The starting design is an antibody Fv set against an Arf-GAP domain-containing protein from Filibacter tadaridae.

Target: MVPISIEAFVNKHCKNNPGENPNQLRKNLKQVVKDKKNGETCHNCGQEIWAIGSAVAYQGCFSCLTGEADSSGDYEISEVCWS

Starting design: VH: EVQLQQSGPELVKPGASVKMSCKASGYTFAYYIMHWVKQKPGQGLEWIGYINLLFDRTKYNEKFKGKATLTSDKSSSTAYMELSSLTSEDSAVYYCARNTHLDYWGQGTLVTVSA VL: DIVMTQSPATLSVTPGDRVSLSCRASQSVGNYLHWYRQKSHESPRLLIKYASKLASGIPSRFSGSGSGSDFTLSINSVEPEDVGVYYCQNSYSSPYTFGSGTKLEIK

Computed backbone of the complex, before any changes:
Amino acid sequence: MVPISIEAFVNKHCKNNPGENPNQLRKNLKQVVKDKKNGETCHNCGQEIWAIGSAVAYQGCFSCLTGEADSSGDYEISEVCWS
Amino acid sequence: EVQLQQSGPELVKPGASVKMSCKASGYTFAYYIMHWVKQKPGQGLEWIGYINLLFDRTKYNEKFKGKATLTSDKSSSTAYMELSSLTSEDSAVYYCARNTHLDYWGQGTLVTVSA
Amino acid sequence: DIVMTQSPATLSVTPGDRVSLSCRASQSVGNYLHWYRQKSHESPRLLIKYASKLASGIPSRFSGSGSGSDFTLSINSVEPEDVGVYYCQNSYSSPYTFGSGTKLEIK
């Protein structure tokens, strides 16, 4: 995964999605990052959380939220983007 | 309770098109991927494609590109599949199924293509 | 395309038997492998997700093992209600192909 800061992602996402509330997205991202650091897992399958997708939808892993196993070209919040 | 209710059986002529529906209830429709699966009578399962409502993406098995078109209506929590240029090879039961690991399935829509 | 090869094609057993069904992928799928059972005239039902995780509402007599390219579904004591066709599926890469199935029959 490609690391991105919360502010950079909020700016990028809201530019591409003008109806989205940036303050609410920022708040959701901060909460999900905290949950991921605390070891919380995907509600569907128990795999590692994808913070970006979880902040938009439900607490889920990359594969449950996207349908894809390969995440190499996708963003994750840098604070929880492990190696 | 999660339910996927599919539209009723279709009897159609070769060369026509058919559009079937899959109405979801008991969960947040836009959060979960919807897959479509074909099963010819007495045969195995064949993956057609998915629609990911969260990221506005569709993906198709190459075999079904140009045959199947996947759409949705988030306001009615309904996924759709249209099959075009029907032939006898398209006679099958078609399932919608939710999530990456297909945790809930519709009851199936029987399509019969007959001259 | 990843080819999913299931064996045996048909398995005839007596209730109470322990059985193992094989699924082999033509290339590694990690743990992105799911198992389904389809009873006659019914929709498929998820049994095992991500190779080894028991799906909700599925009896504990079902278990899954394996990773990479070789996977096994086990039923430790077959019940008459387990009759049906069992499919494995890859969700690692598109197309998300199914195996050809193993038909489980009761003698």
């Amino acid at each position: 995964m490609v690391p991105i800061s919360i502010e950079a992602f909020v700016n990028k996402h809201c530019k591409n999605n003008p109806g989205e509330n940036p303050n609410q997205l920022r708040k959701n991202l901060k909460q999900v990052v905290k949950d991921k650091k605390n070891g919380e897992t995907c509600h569907n399958c128990g795999q590692e959380i994808w913070a970006i997708g979880s902040a938009v939808a439900y607490q889920g892993c990359f594969s449950c939220l996207t349908g894809e196993a390969d995440s190499s070209g996708d963003y994750e919040i840098s604070e929880v983007c492990w190696s | 309770e999660v339910q996927l209710q599919q539209s009723g059986p279709e009897l159609v002529k070769p060369g026509a098109s058919v559009k079937m529906s899959c109405k979801a209830s008991g969960y947040t429709f836009a959060y979960y991927i919807m897959h479509w699966v074909k099963q010819k009578p007495g045969q195995g399962l064949e993956w057609i494609g998915y629609i990911n409502l969260l990221f506005d993406r569709t993906k198709y098995n190459e075999k079904f590109k140009g045959k199947a078109t996947l759409t949705s209506d988030k306001s009615s929590s309904t996924a759709y599949m249209e099959l075009s240029s029907l032939t006898s090879e398209d006679s099958a039961v078609y399932y919608c199924a939710r999530n990456t690991h297909l945790d809930y399935w519709g009851q199936g829509t029987l399509v019969t293509v007959s001259a | 395309d990843i080819v999913m090869t299931q064996s045996p094609a048909t398995l005839s057993v007596t209730p109470g038997d322990r059985v193992s069904l094989s699924c082999r992928a033509s290339q590694s799928v990690g743990n992105y492998l799911h198992w389904y059972r389809q009873k006659s005239h019914e929709s498929p039902r998820l049994l095992i997700k991500y190779a080894s995780k028991l799906a909700s509402g599925i009896p504990s007599r079902f278990s899954g093992s394996g990773s990479g390219s070789d996977f096994t579904l086990s039923i430790n004591s077959v019940e008459p209600e387990d009759v049906g066709v069992y499919y494995c599926q890859n969700s690692y890469s598109s197309p998300y192909t199914f195996g050809s199935g193993t038909k489980l029959e009761i003698k």

Binder residues are marked VH or VL and numbered sequentially along each chain; all others are the target's. The VH loops cover Ala57, Tyr58 and the stretch from Ser63 to Glu68, while VL lies against Asn44, Cys45, Gln47 and Ser63 through Ala69. Structures and changes in binding are all predictions, not measurements. Each mutant is built from and compared with the template, the best design so far.

What follows from VH Ile33 to Ser with VH Tyr50 to His? The isoleucine rests on Thr66, and the tyrosine hydrogen-bonds to Glu68.

Result: Predicted affinity falls. The serine scarcely reaches Thr66, and the histidine bonds to that residue's backbone instead of Glu68. New salt bridges from VH Arg57 apparently cannot make up for the lost packing and bonding.

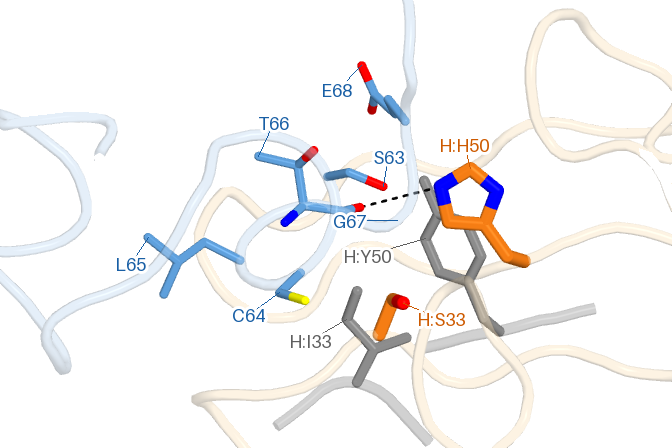
VH Ile33 to Ser and VH Tyr50 to His near Thr66 and Glu68, with old side chains gray, new ones orange and target residues blue. Only one of the repeated predictions is pictured each time, with dashes for its possible hydrogen bonds; the discussion ignores those that don't recur across predictions.

What about VH Tyr31 to Met, VH Asn52 to Asp and VL Tyr32 to Arg? The originals contact, respectively, Ala57 and Tyr58, the backbone of Leu65 and Thr66, and Ser63 and Ala69.

Result: A large predicted loss. The complex cannot be modelled reliably, so no contacts explain it.

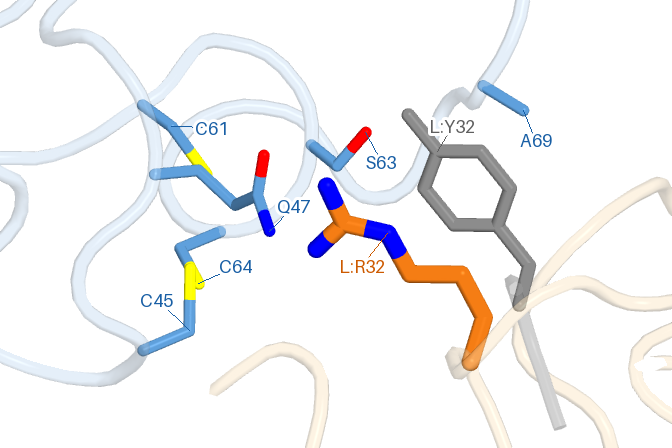
VL Tyr32 to Arg near Ser63 and Ala69.

Does VL Ser91 to Thr matter? This CDR-L3 serine just grazes Gly67 and Ala69.

Result: Predicted affinity holds level. The threonine makes no lasting contact, which fits a peripheral position.

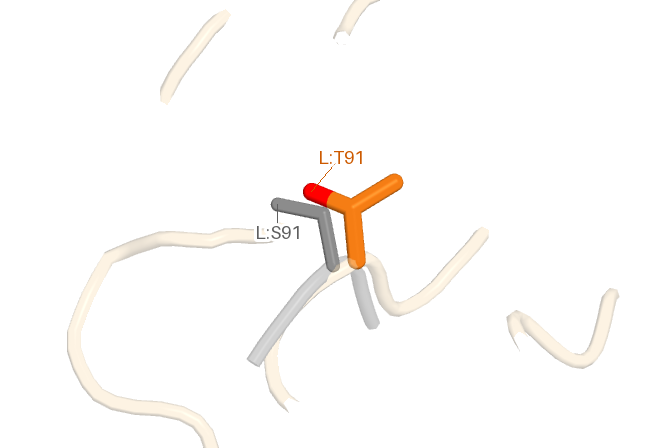
VL Ser91 to Thr, with no target residue close enough to draw.

How do VH Tyr32 to Met, VH His101 to Asn and VL Tyr50 to Thr fare? The first sits against Tyr58 and the second against Asn44; the third covers Cys45, Gln47 and Cys64 and bonds to Ser63.

Result: The mutant ranks about the same. Methionine keeps the Tyr58 contact, asparagine bonds to Asn44, and threonine gives up most of the ring's reach. Gains and losses may cancel.

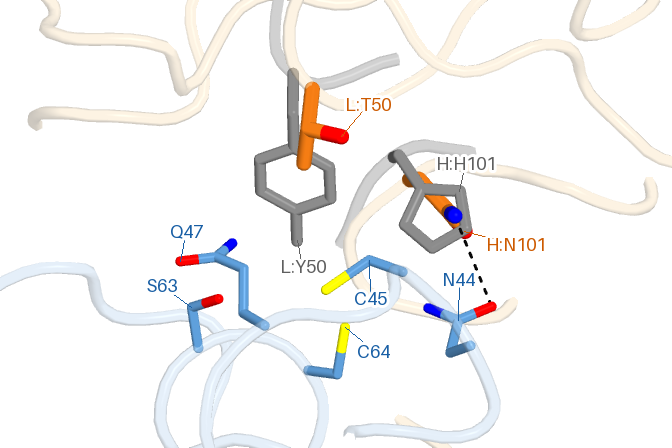
VL Tyr50 to Thr and VH His101 to Asn near Asn44, Cys45 and Gln47.

What comes of VH Tyr31 to His, VH Thr100 to Asn and VH His101 to Pro? The tyrosine lies on Ala57 and Tyr58, the threonine meets Gly67 and bonds to the Ser63 backbone, and the histidine touches Asn44.

Result: Predicted affinity rises, and this becomes the template. VH Asn100 bonds to both side chain and backbone of Ser63, and through its own backbone to Asn44. VH His31 keeps Ala57, and VH Asn99 gains a bond to Tyr58. The proline makes little contact but may brace CDR-H3; the credit cannot be divided.

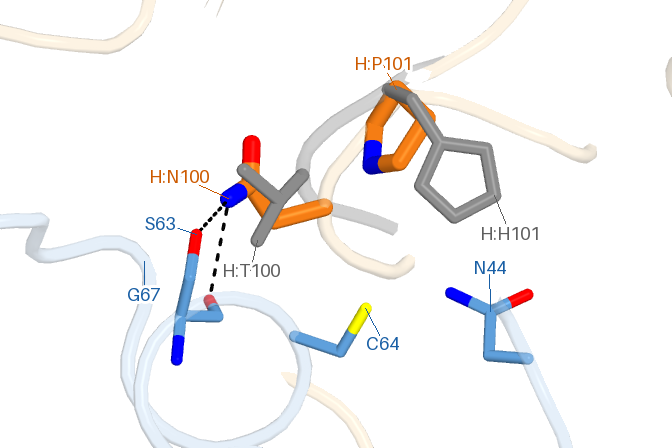
VH Thr100 to Asn and VH His101 to Pro beside Asn44, Ser63 and Cys64.

What happens with VH Tyr50 to Met and VL Tyr32 to Trp? The former bonds to Glu68 and the Thr66 backbone; the latter leans on Ser63 and Ala69.

Result: The pair is expected to hurt badly. Methionine, lacking a hydroxyl, forms neither bond. Tryptophan trades Ala69 for Gln47, and neighbouring bonds to Ser63 vanish, perhaps disturbed by its bulk.

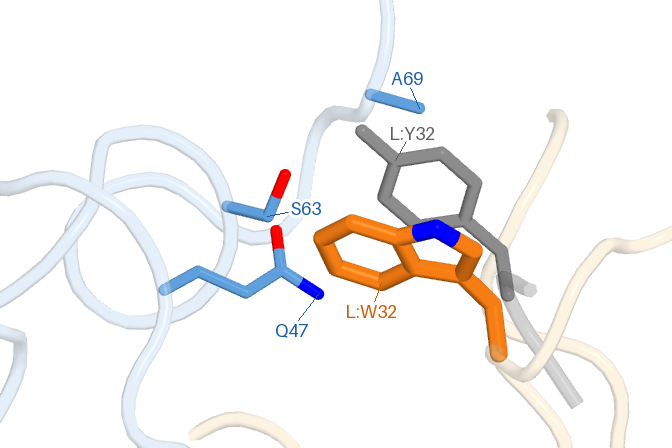
VL Tyr32 to Trp near Gln47, Ser63 and Ala69.

What does VH Tyr32 to Asn do? The CDR-H1 ring lies against Tyr58.

Result: Predicted affinity falls sharply. Asparagine hardly reaches Tyr58, and VH Asn99 and VH Asn100 lose hydrogen bonds. Since methionine was tolerated in company, the need is probably for nonpolar bulk rather than a ring.

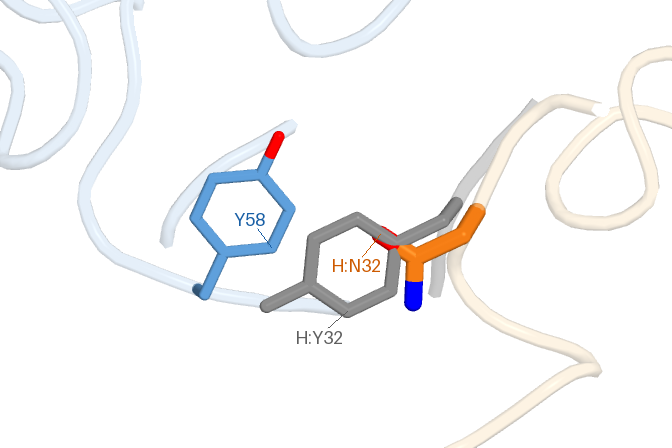
VH Tyr32 to Asn beside Tyr58.

How about VH Leu54 to Phe with VH Thr58 to Ile? In CDR-H2, the leucine touches Val56 and Ala57, while the threonine has no lasting contact.

Result: A predicted gain, and both mutations enter the template. Phenylalanine extends to Leu65, and VH Phe55 picks up His13. The isoleucine stays clear of the target, so fuller coverage of this hydrophobic patch is the likelier cause, though untested alone.

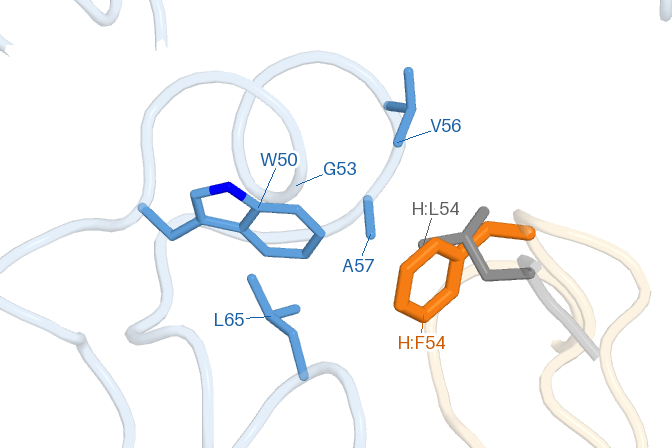
VH Leu54 to Phe among Val56, Ala57 and Leu65.

What is the effect of VH Tyr32 to Pro with VL Tyr92 to Asn? These rings meet Tyr58 and Ala69, respectively.

Result: The mutant ranks far lower. Proline contacts Leu65 instead of Tyr58, asparagine only brushes Ala69, and VH Phe54 and VH Phe55 let go of Leu65 and His13. Losing bulk beside Tyr58 is again a plausible cause.

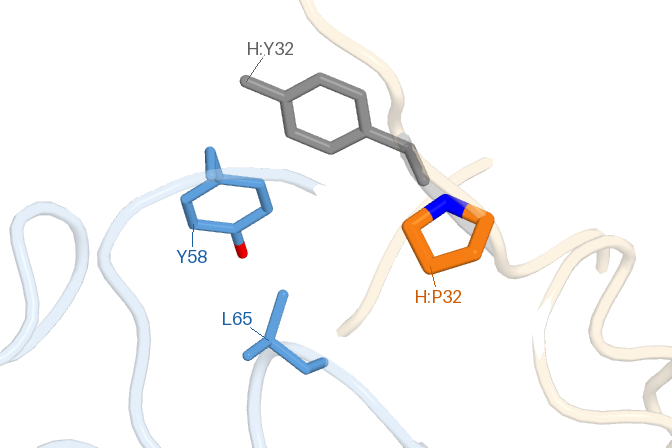
VH Tyr32 to Pro near Tyr58 and Leu65.

Where does VH Ile33 to Asn lead? The isoleucine presses against Thr66.

Result: To a large predicted loss. Asparagine bonds to the Thr66 backbone, but VH Tyr50 loses its own bond there and VH Asn99 its bond to Tyr58. Together with the serine mutant, this suggests the position needs nonpolar packing.

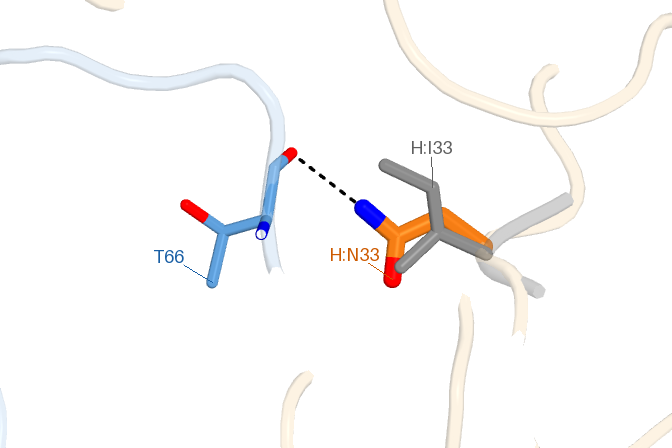
VH Ile33 to Asn beside Thr66, with the old binder laid onto the new pose.

What of VH Ala30 to Thr, VH Leu102 to Met and VL Tyr96 to Arg? Only the tyrosine engages the target steadily, bonding to Glu68 and the Gly67 backbone.

Result: Predicted affinity is essentially unchanged. Arginine keeps the backbone bond and forms a salt bridge with Glu68, whose benefit may be offset by the cost of shedding water. Neither VH replacement gains a contact.

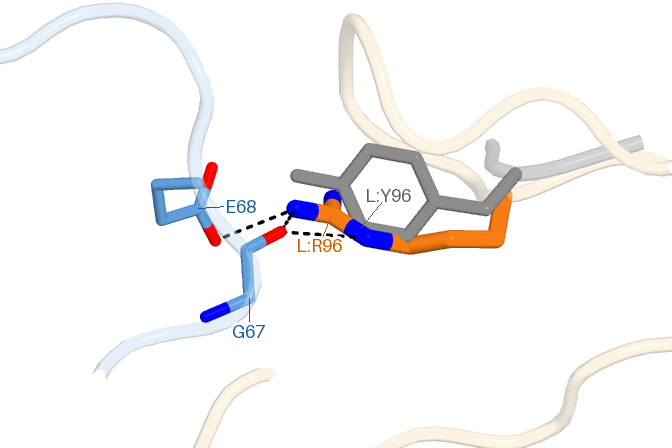
VL Tyr96 to Arg with Gly67 and Glu68.

And VH Leu102 to Met with VL Tyr96 to Arg, by themselves? Again the leucine is out of contact and the tyrosine bonds to Gly67 and Glu68.

Result: No appreciable predicted change. The arginine makes the same contacts, implying that the VH Ala30 mutation mattered little.

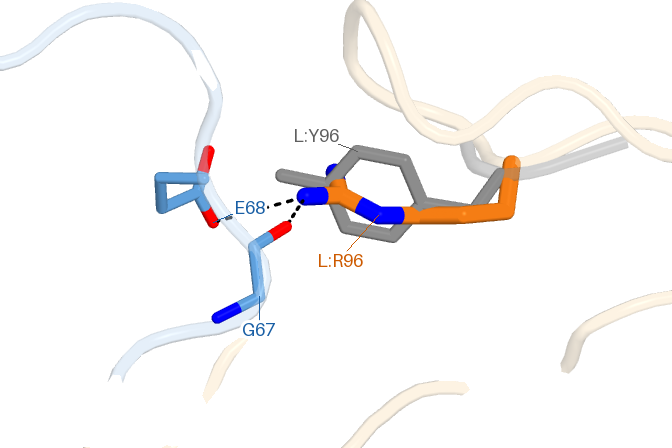
VL Tyr96 to Arg beside Gly67 and Glu68.

What does VH Asn52 to Gln bring? In the template, this asparagine only skims Leu65 and Thr66.

Result: It is expected to help, and joins the template. Glutamine lies against Thr66 and bonds to its backbone, replacing VH Tyr50 there; the extra methylene probably supplies the reach. VH Phe54 also gains Thr66, and VH Asn100 a backbone bond with Cys64.

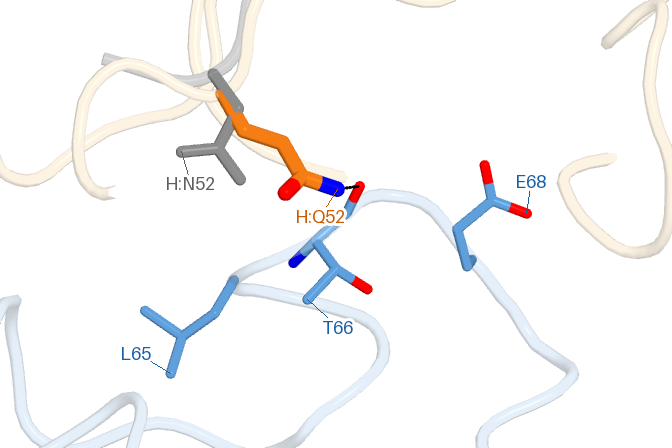
VH Asn52 to Gln near Leu65, Thr66 and Glu68.

How do VH Phe55 to Leu and VH Asp103 to Val compare? The ring nestles among His13, Trp50 and Val56; the aspartate grazes Asn44.

Result: Predicted affinity falls steeply. Leucine retains only a faint touch on Trp50, valine makes no steady contact, and VH Gln52 disengages from Thr66. Leucine may be too small for this site, though the valine could contribute.

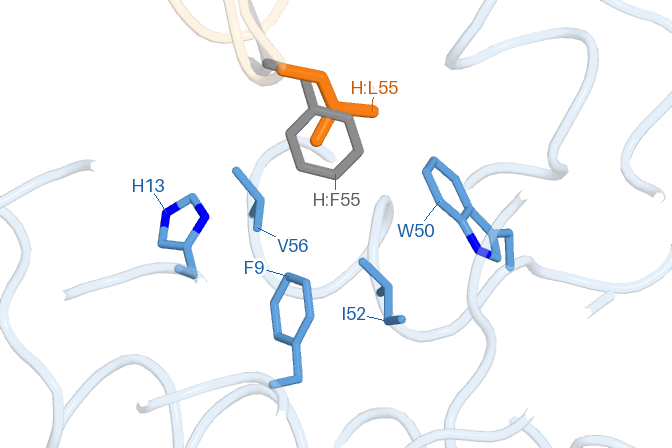
VH Phe55 to Leu near His13, Trp50 and Val56.

What follows from VH His31 to Met, VH Asn99 to Gly and VL Tyr96 to Phe? The first touches Ala57, while the others bond to Tyr58 and Glu68, respectively.

Result: This mutant ranks much lower. Methionine keeps Ala57, but glycine and phenylalanine lack the polar side-chain groups for those bonds, which likely explains the drop.

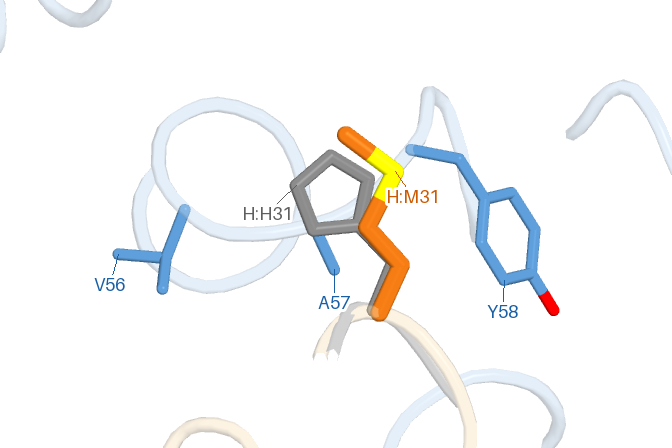
VH His31 to Met near Val56, Ala57 and Tyr58.

Does VL Tyr92 to Asp make a difference? The ring now only brushes Ala69.

Result: The prediction hardly moves. Aspartate's contact is equally faint. This tolerance points to the proline as the problem in the earlier mutant that altered this position.

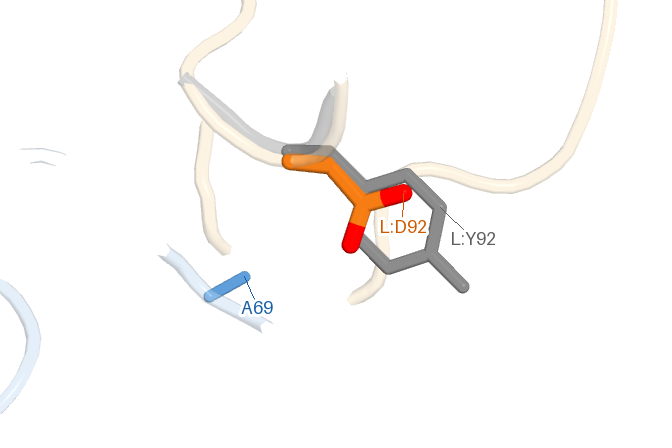
VL Tyr92 to Asp beside Ala69.

What about VH Pro101 to Thr? The proline makes only glancing contact with Asn44.

Result: A predicted loss. Threonine bonds to Asn44, but the VH Asn100 backbone stops doing so. Proline probably serves by shaping the loop.

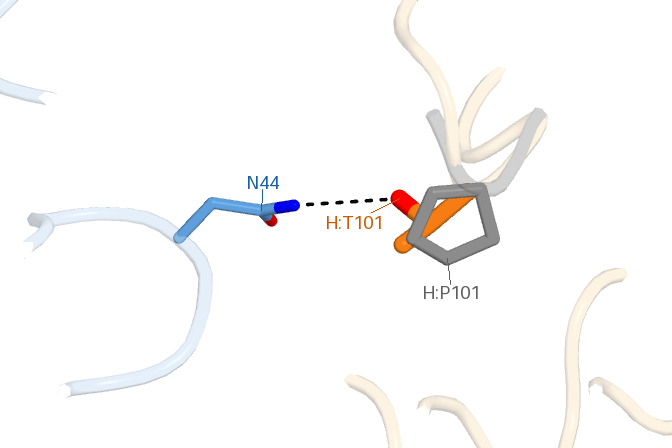
VH Pro101 to Thr beside Asn44.

How do VH Asp103 to Thr and VL Tyr32 to Leu fare? The aspartate sits at the edge of Asn44, and the tyrosine against Ser63 and Ala69.

Result: They are expected to hurt greatly. No dependable structure emerges, leaving the cause open.

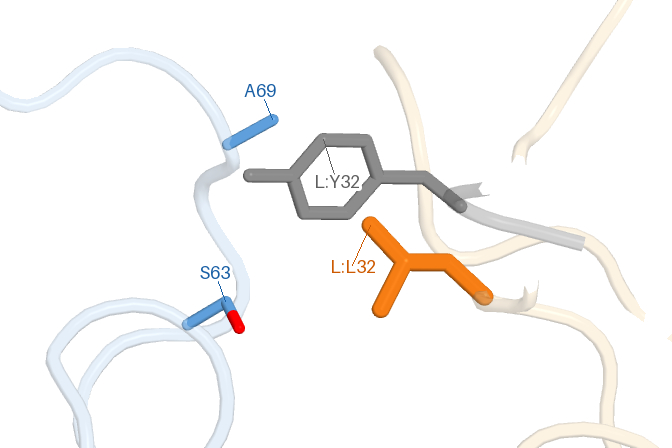
VL Tyr32 to Leu near Ser63 and Ala69.

The best design is the template completed by VH Asn52 to Gln, which also carries VH His31, Phe54, Ile58, Asn100 and Pro101. It ranks far higher than the start, with a confidently predicted interface.

Final design: VH: EVQLQQSGPELVKPGASVKMSCKASGYTFAHYIMHWVKQKPGQGLEWIGYIQLFFDRIKYNEKFKGKATLTSDKSSSTAYMELSSLTSEDSAVYYCARNNPLDYWGQGTLVTVSA VL: DIVMTQSPATLSVTPGDRVSLSCRASQSVGNYLHWYRQKSHESPRLLIKYASKLASGIPSRFSGSGSGSDFTLSINSVEPEDVGVYYCQNSYSSPYTFGSGTKLEIK

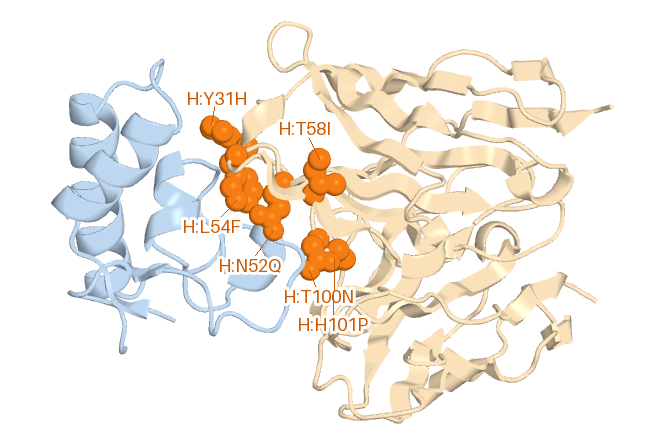
The whole final complex, target pale blue and binder pale orange, with side chains that differ from the start as orange spheres.

The predictions favor large nonpolar side chains over the target's hydrophobic face: VH Phe54 on Val56, Ala57 and Leu65, VH Phe55 by His13 and Trp50, VH Tyr32 against Tyr58, and VH Ile33 on Thr66. Around these, they favor amides that reach their partners: VH Gln52 to the Thr66 backbone, VH Asn99 to Tyr58, and VH Asn100 to Ser63 and Cys64, likely braced by VH Pro101. Glu68 is best met by hydrogen-bond donors at VH Tyr50 and VL Tyr96, alongside the VH Lys59 salt bridge.

Avoid small polar replacements for VH Tyr32 and VH Ile33, and do not count on an added salt bridge to help. VL Tyr32 and VH Asp103 are safest kept, since every mutant altering either ranks far lower, though always with other mutations present. VL Ser91 and VL Tyr92 appear more forgiving.